User: The target is a DNA-binding protein from Pseudomonadota, possibly just one domain of it, and the binder is an antibody Fv.

Target: MTLRTADEAKAELRAKGVSITQWAIANRFSPNLVFEVLGGRKKCVRGQTHEIAIKLGLKAGEICVDPASALESSRFVA

Starting design: VH: EVQLVESGGGLVQPGGSLRLSCAASGFTFSDFTMHWVRQAPGKGLEWVSAISANSSFIYYADSVKGRFTISRDNSKNTLYLQMNSLRAEDTAVYYCARLYLGDDYSEDDRDVWGQGTLVTVSS VL: DIQMTQSPSSLSASVGDRVTITCQASQDINNYLNWYQQKPGKAPKLLIYDATSLETGVPSRFSGSGSGTDFTFTISSLQPEDIATYYCQQTFDYPITFGQGTKVEIK

The two are predicted to dock like this:
């Protein structure tokens, strides 16, 4: 998977006619935090900025919905 | 220790200009969005402007758009506010701030304010 | 723009009283609300972040509650040093906006 830069993410949203605020609200993010991530914030390591950075394509990673299962392996269970 | 120190305030006539500076120390200035917030004498807090870490996003309150310009020099750890076409209603203490905006709170994301610098716009 | 309506604009209470300040946002801001204390001649000081979380070093008599549009700030037992003006602040979307402020005095 090819990562985007912040400028590429902005350009892609513009090309689709979607404002940054529309995208943020549609994904249940604070628009201000999306602006932080696109504006060069460095510490997007957990919480909403982690999720935002992944969903914008700025970094690779996973979004864990249940913190208790973060270190579990996938297994088939009867 | 994290500090923000504003300077450049003073008395100016309506229509005049001032440039405020904010010297930052004790943190990696280039990692953060920086803000100006003002408070007119006896009044509440009014957010004025913000500039993102890499300067790609700049925001202004409607009351100052077209008259104020926010900028930063990350090599000097300094935030600026150029204020032109000043009006009596711009009279306020101006604060430089690093604001917590609702992410995962940590020591590196703590709210930081300067002491403020007074701008008086009067004949 | 998101308007923050804070009430009351001022109040007087006795030492030991429970004090409640409310803040209403003009749209859903989830928990992106902070509460500040400001004493005369000083910069504002963050007390409550993310609507309900207490900043380090802030006494436990301060608390915040609410989400969405309706938020409450409480001082469970007012102390003399709590004389100040209190502000709510939304951080959800630009422009960042504050409530009008509540001046708290001791009778």
């Amino acid at each position: 998977m090819t990562l985007r830069t912040a400028d590429e993410a902005k350009a892609e949203l513009r090309a689709k006619g979607v404002s940054i605020t529309q995208w943020a609200i549609a994904n249940r993010f604070s628009p201000n935090l999306v602006f932080e991530v696109l504006g060069g914030r460095k510490k997007c390591v957990r919480g909403q900025t982690h999720e935002i950075a992944i969903k914008l394509g700025l970094k690779a990673g996973e979004i864990c919905v249940d913190p208790a299962s973060a270190l579990e392996s996938s297994r088939f269970v009867a | 220790e994290v500090q923000l120190v504003e300077s450049g305030g003073g008395l100016v006539q309506p229509g005049g200009s001032l440039r405020l500076s904010c010297a930052a120390s004790g943190f990696t200035f280039s990692d953060f969005t920086m803000h100006w917030v003002r408070q007119a004498p006896g009044k509440g807090l009014e957010w004025v402007s913000a500039i993102s870490a890499n300067s790609s996003f700049i925001y202004y309150a409607d009351s100052v758009k077209g008259r104020f310009t926010i900028s930063r020099d990350n090599s000097k750890n300094t935030l600026y506010l150029q204020m032109n076409s000043l009006r009596a209603e711009d009279t306020a203490v101006y604060y430089c701030a690093r604001l917590y905006l609702g992410d995962d709170y940590s020591e590196d994301d703590r709210d930081v304010w300067g002491q403020g610098t007074l701008v008086t716009v009067s004949s | 723009d998101i308007q923050m309506t804070q009430s009351p604009s001022s109040l007087s209470a006795s030492v030991g009283d429970r004090v409640t300040i409310t803040c209403q946002a003009s749209q859903d801001i989830n928990n992106y609300l902070n509460w500040y204390q400001q004493k005369p001649g000083k910069a504002p000081k963050l007390l409550i972040y993310d609507a309900t979380s207490l900043e380090t070093g802030v006494p436990s008599r301060f608390s915040g509650s609410g989400s969405g549009t309706d938020f409450t700030f409480t001082i469970s037992s007012l102390q003399p040093e709590d004389i100040a003006t209190y502000y709510c602040q939304q951080t959800f979307d630009y422009p960042i906006t504050f409530g009008q402020g509540t001046k708290v005095e001791i009778k």

Where do they meet?

Reply: The site centres on the target's P31 to G39 helix and its flanking loops, including basic R41 and R46, with K10, I20, I25, Q48 and T49 on neighbouring helices. Every structure and binding outcome here is computed rather than measured. H: and L: mark the binder's heavy and light chains, each numbered sequentially; target residues have no prefix.

User: Does the H:D104E variant bind less well than the starting design?

Reply: No, it is predicted to bind about as well. Either acid forms a salt bridge with R46, so the extra length seems unimportant. The starting design remains the running best, on which each step builds.

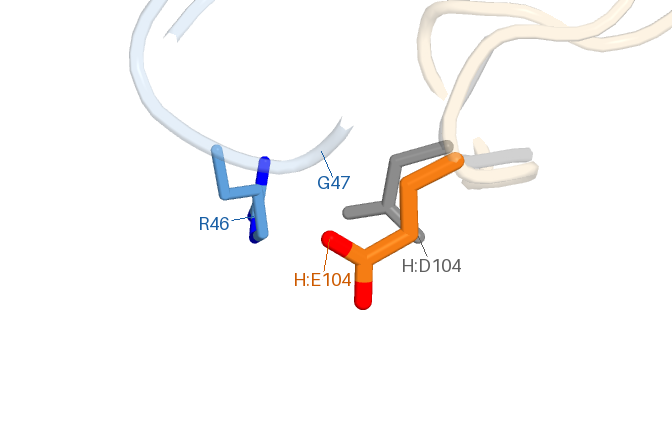
H:D104E beside R46 and G47, with the old side chain gray, the new one orange and target residues blue. These views use one predicted model apiece and draw its polar contacts as dashes; the text counts only contacts that most of the models share.

User: What's the binding outcome of H:Y59Q with H:L101D?

Reply: No meaningful predicted shift, so neither is kept. H:Q59 gives up the tyrosine's contact with F35. H:D101 gains a salt bridge to R41 but puts negative charge beside E36, where leucine rested. These effects may cancel.

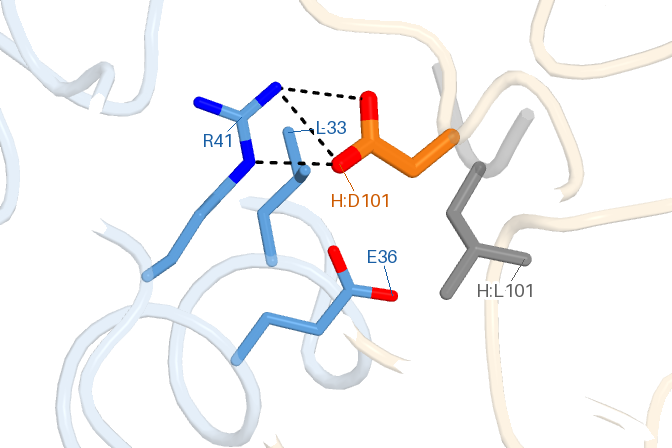
H:L101D with L33, E36 and R41.

User: What would you expect from L:Y94H?

Reply: Expect stronger binding, probably. Histidine keeps the backbone hydrogen bond to N32 and the contact with F35, while neighbouring L:D93 gains a backbone bond to N32. The smaller ring no longer presses against N32 and may fit more easily. The mutation is kept.

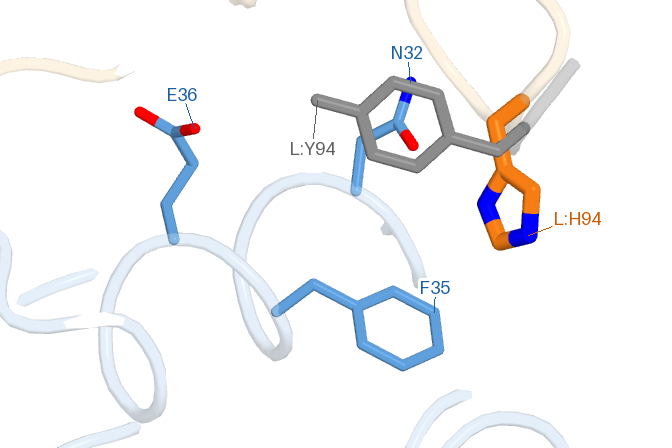
L:Y94H with N32, F35 and E36.

User: True or false: H:Y59A with L:F92W strengthens binding.

Reply: False; predicted binding is essentially unchanged, and neither is kept. Tryptophan extends the contacts at S30 and P31 to I25 and F29. However, alanine loses F35, and H:F57 leaves K10, I20 and L38, perhaps offsetting that gain.

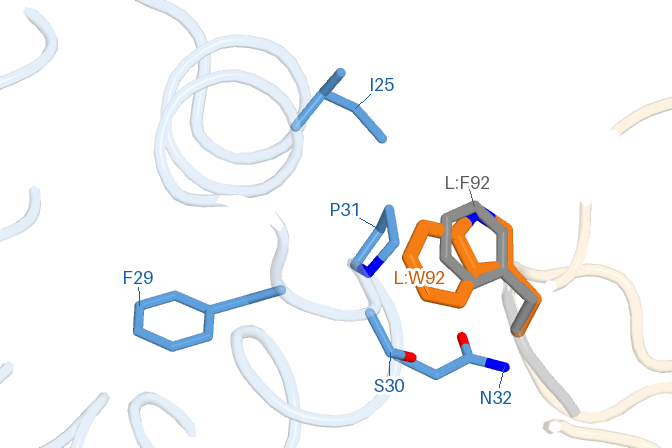
L:F92W with I25 and F29 through N32.

User: What happens to affinity when H:N54D and H:Y59K are introduced?

Reply: Predicted affinity rises, and both join the running best. H:D54 keeps the backbone-to-backbone bond with G39 but loses asparagine's additional hydrogen bond there, while H:K59 touches F35 as tyrosine did. These contacts don't explain the gain.

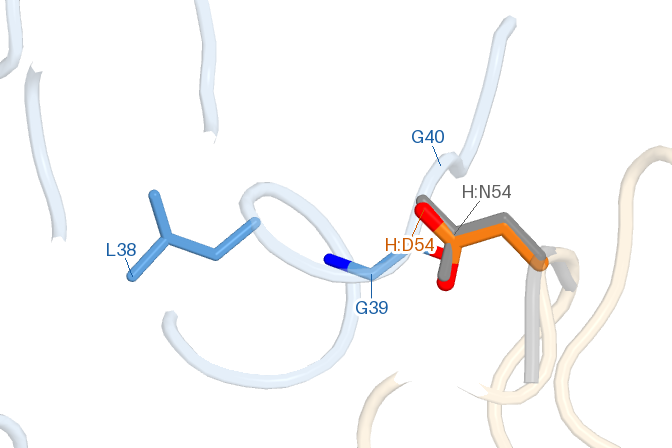
H:N54D with L38, G39 and G40.

User: Can you tell me how binding shifts, if at all, with H:F57L and H:G102R?

Reply: It shifts upward in the prediction, and both carry forward. Leucine loses G39 but retains K10, I20, F35 and L38, a largely hydrophobic patch that may suit its branched shape. Arginine only brushes L33, as glycine did, along with R41, Q48 and T49. Nearby, H:S52 gains F35, and H:L101 gains N32 and L33. This step cannot separate the mutations' effects.

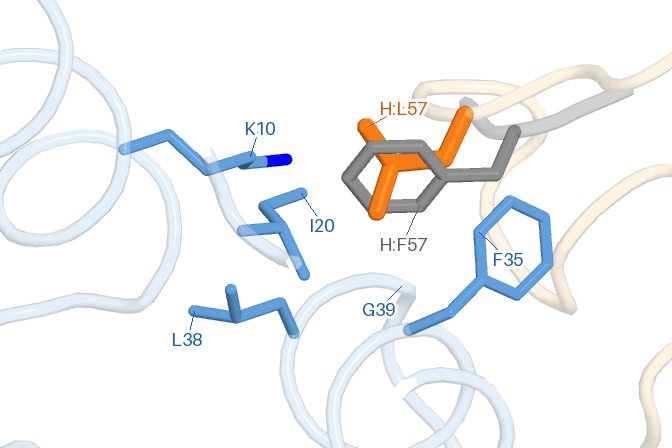
H:F57L with K10, I20, F35, L38 and G39.

User: Does the variant with H:T33D and H:R102T bind less well than the running best?

Reply: Yes, far less well by prediction, so both are dropped. H:T33 lies against E36, and aspartate there brings like charges together. H:T102 trades arginine's glancing contacts for a firmer one with L33, while H:L101 loses L33 and E36. Repulsion is a plausible cause, though it isn't isolated.

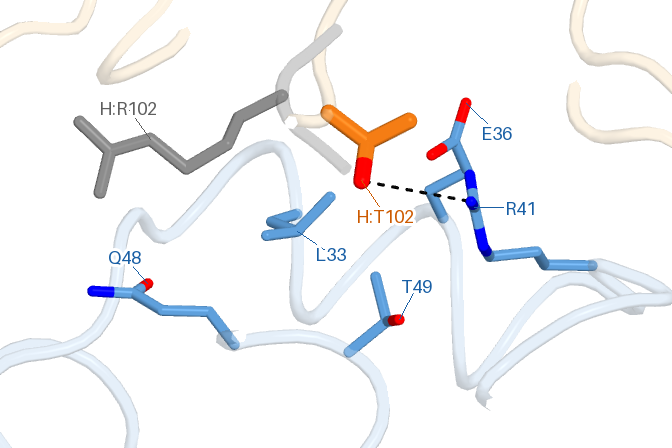
H:R102T with L33, E36, R41, Q48 and T49.

User: What's the outcome of H:D103E with L:F92L?

Reply: A reduction in predicted binding; neither stays. H:D103 hydrogen-bonds to T49's backbone and side chain, whereas the longer glutamate merely grazes R41 and R46. L:L92 keeps the backbone bonds to S30 and N32 but lacks the ring's reach to I25 and F29. Either loss could matter.

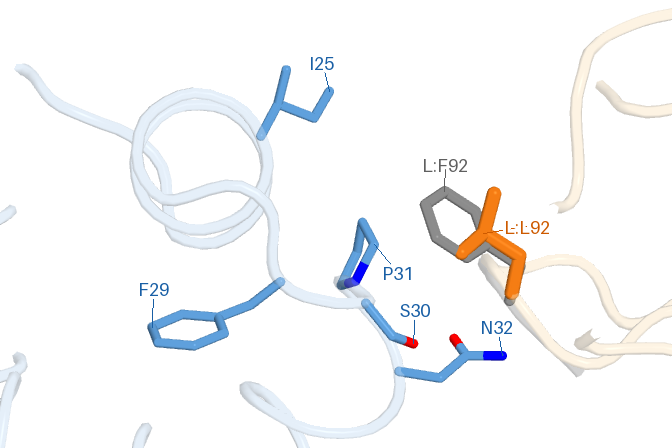
L:F92L with I25 and F29 through N32.

User: What would you expect from H:K59S, H:Y105P and L:T91A together?

Reply: Expect stronger binding, likely, making this the running best. Serine loosens the contact with F35, proline gives up a faint one with R41, and alanine preserves the backbone bond to N32. The gains appear elsewhere: H:Y100 and the H:L101 backbone now hydrogen-bond to R41. Proline may reshape that loop, CDR-H3, but no single mutation can take the credit.

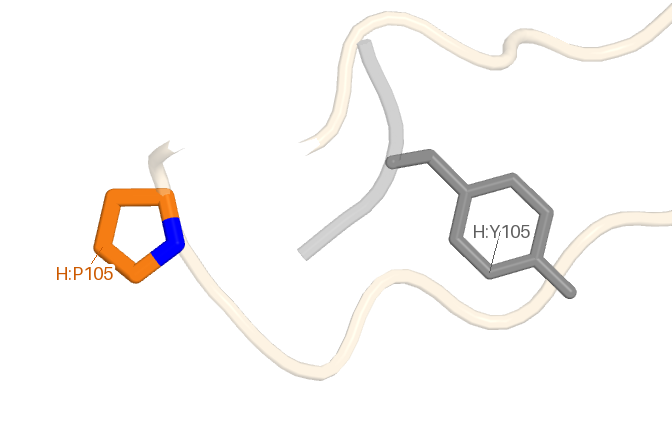
H:Y105P, with the old binder laid onto the new pose and no target residue near enough to draw.

User: True or false: combining H:S56E, H:L99W and L:Y32K strengthens binding.

Reply: False; modelled binding gets weaker, and all are discarded. H:E56 loses serine's hydrogen bond to K10 despite its complementary charge. H:W99 finds no stable contact where leucine skimmed E36, and L:K32 keeps S30 but loses the bond to Q48. H:Y100 also releases R41, so the cost may be spread widely.

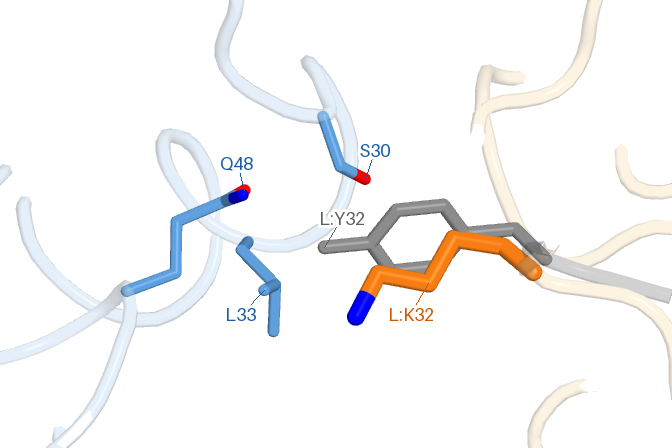
L:Y32K with S30, L33 and Q48.

User: What happens to affinity with H:L57V and L:F92L?

Reply: Computed affinity falls, so the running best stands. Valine holds F35 and L38 but no longer reaches K10 or I20, and L:L92 again loses I25. Both smaller side chains cover less of the target, which may explain the decline.

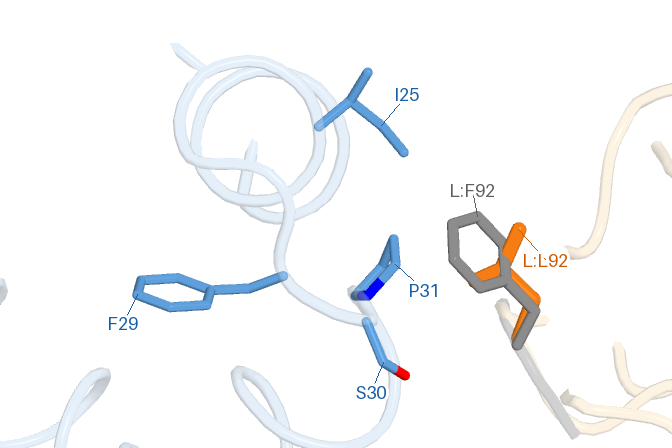
L:F92L with I25, F29, S30 and P31.

User: How does binding shift, if at all, with H:I58E and L:A91T?

Reply: It doesn't shift appreciably in the prediction, and neither is adopted. Both residues at H:58 only graze F35. L:91 bonds to N32 through its backbone, which alanine and threonine supply alike.

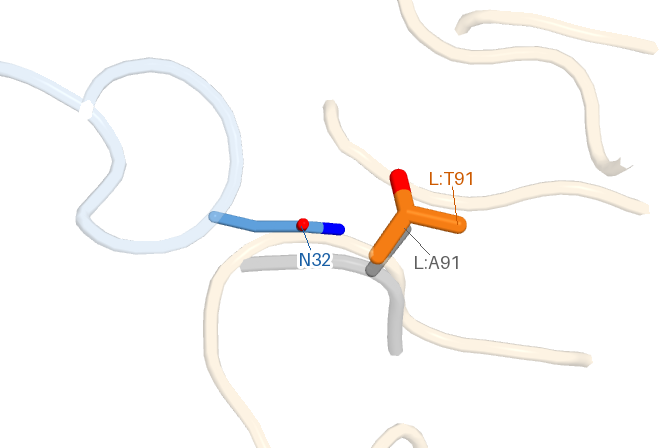
L:A91T with N32.

User: Does the variant with H:D54G, H:L57F and L:D93G bind less well than the running best?

Reply: Yes, it is predicted to bind far less well, and is set aside. H:G54 retains only the backbone bond to G39, and H:F57 keeps only F35 from leucine's patch. L:G93 loses the hydrogen bond to T21 and most contact with P31. H:A53 also lets go of G39 and G40. The flexible glycines may loosen their loops, compounding the lost packing.

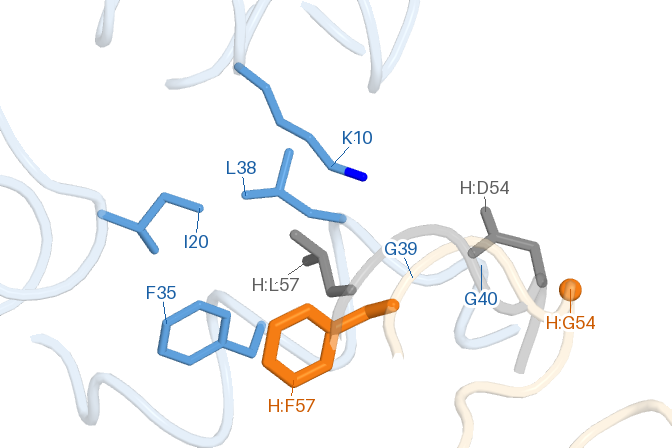
H:L57F and H:D54G with K10, I20, F35 and L38 through G40.

User: What's the binding outcome of H:L57F alone?

Reply: A predicted reduction, so leucine stays. Phenylalanine again touches F35 but misses K10, I20 and L38, and the H:D104 bridge to R46 and L:D93 bond to T21 disappear. The ring does reach the whole patch in the starting design, so its fit probably depends on its surroundings.

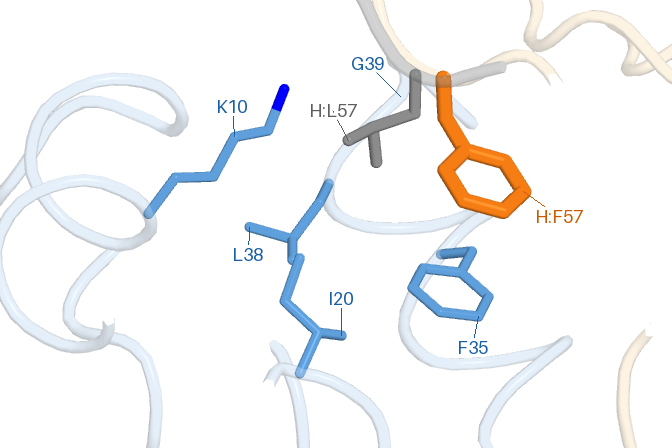
H:L57F with K10, I20, F35, L38 and G39.

User: What would you expect if H:S59Y and L:H94Y were applied?

Reply: Expect much weaker binding, probably; neither is retained. H:Y59 meets F35 more firmly than serine does. L:Y94 also touches F35, lies against N32, and replaces histidine's hydrogen bond to N32 with a backbone one. The tyrosines might crowd each other, but the contacts alone don't explain so large a drop.

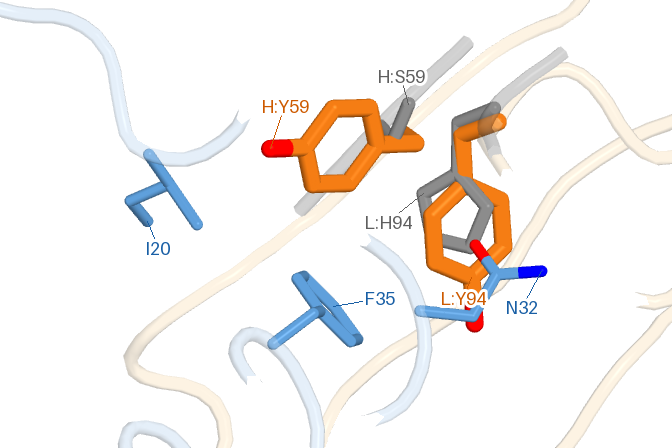
L:H94Y and H:S59Y with I20, N32 and F35.

User: True or false: L:Y32N strengthens binding.

Reply: False; computed binding is essentially unchanged, and tyrosine stays. Asparagine loses the bond to Q48 and most contact with S30, suggesting both are dispensable. Losing Q48 is therefore unlikely by itself to explain the earlier step containing L:Y32K.

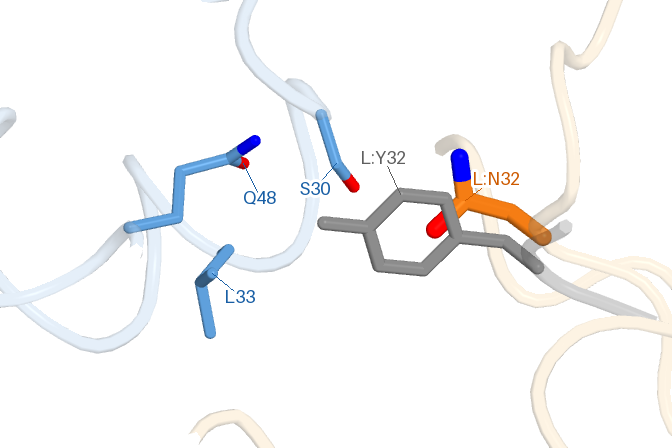
L:Y32N with S30, L33 and Q48.

User: What happens to affinity when H:L57Y and H:Y100V are introduced?

Reply: Predicted affinity falls, and both are dropped. H:Y57 keeps F35 but loses K10, I20 and L38, as phenylalanine does in this design. H:V100 has neither the ring nor the hydroxyl with which tyrosine can engage R41, and that contact vanishes. Both may contribute.

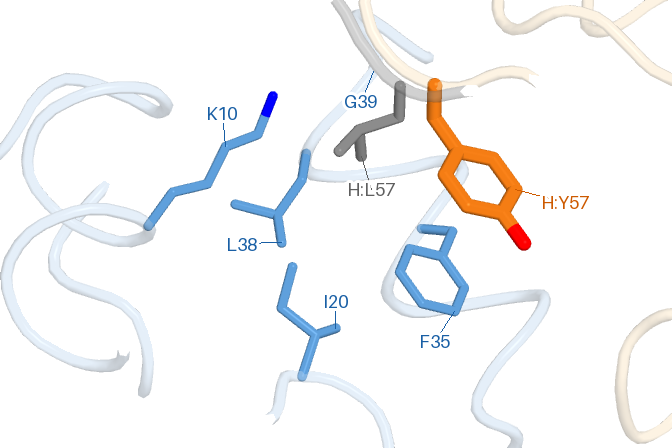
H:L57Y with K10, I20, F35, L38 and G39.

User: Can you tell me how binding shifts, if at all, with H:A53L?

Reply: No real shift is predicted, so alanine remains. Leucine rests against G39 and G40 but loses alanine's backbone bond to G39, while H:D31 forms a salt bridge with K42. The trade appears even.

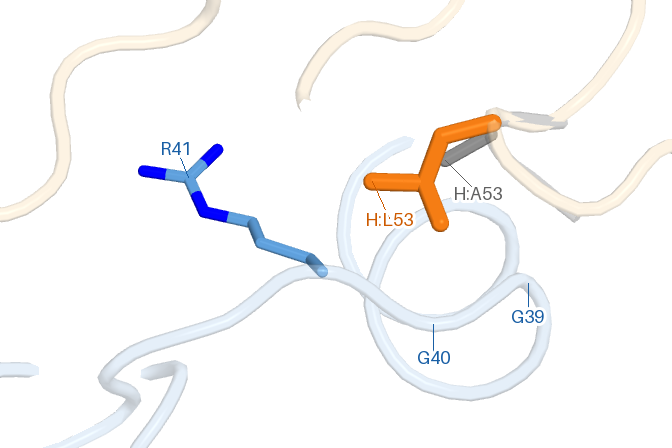
H:A53L with G39, G40 and R41.

User: Which design comes out best overall?

Reply: The one carrying H:N54D, H:F57L, H:Y59S, H:G102R, H:Y105P, L:T91A and L:Y94H. It is predicted to bind far better than the start, with a confidently modelled interface.

Final design: VH: EVQLVESGGGLVQPGGSLRLSCAASGFTFSDFTMHWVRQAPGKGLEWVSAISADSSLISYADSVKGRFTISRDNSKNTLYLQMNSLRAEDTAVYYCARLYLRDDPSEDDRDVWGQGTLVTVSS VL: DIQMTQSPSSLSASVGDRVTITCQASQDINNYLNWYQQKPGKAPKLLIYDATSLETGVPSRFSGSGSGTDFTFTISSLQPEDIATYYCQQAFDHPITFGQGTKVEIK

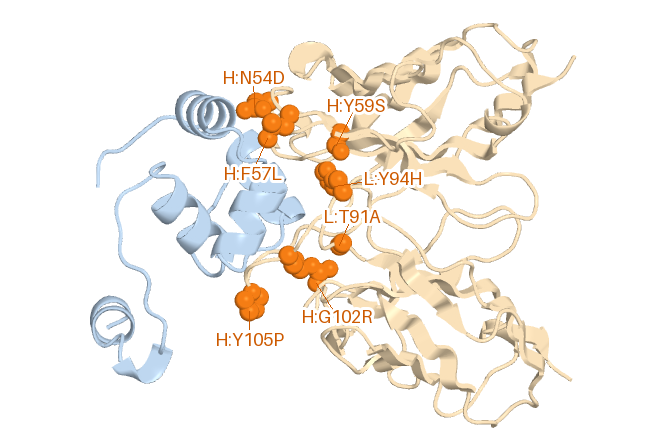
The whole final complex, with the target pale blue, the binder pale orange and side chains that differ from the start as orange spheres.

User: What does this target want from a binder?

Reply: The predictions favor leucine at H:57, spanning K10, I20, F35 and L38, and histidine over tyrosine at L:94, beside N32 and F35. Single mutations support both choices.

Combined mutations suggest, less firmly, an aromatic ring at L:92 reaching I25, a short acid at H:103 for T49, tyrosine at H:100 for R41, serine at H:56 for K10 and aspartate at L:93 for T21. Either acid at H:104 pairs with R46. Backbone bonds from H:53 and H:54 to G39, and from L:91 and L:92 to N32, hold both ends of the central helix.

The predictions argue against negative charge at H:33 beside E36, aromatics or valine at H:57, paired glycines at H:54 and L:93, and paired tyrosines at H:59 and L:94, though most of these warnings come from mutations made together.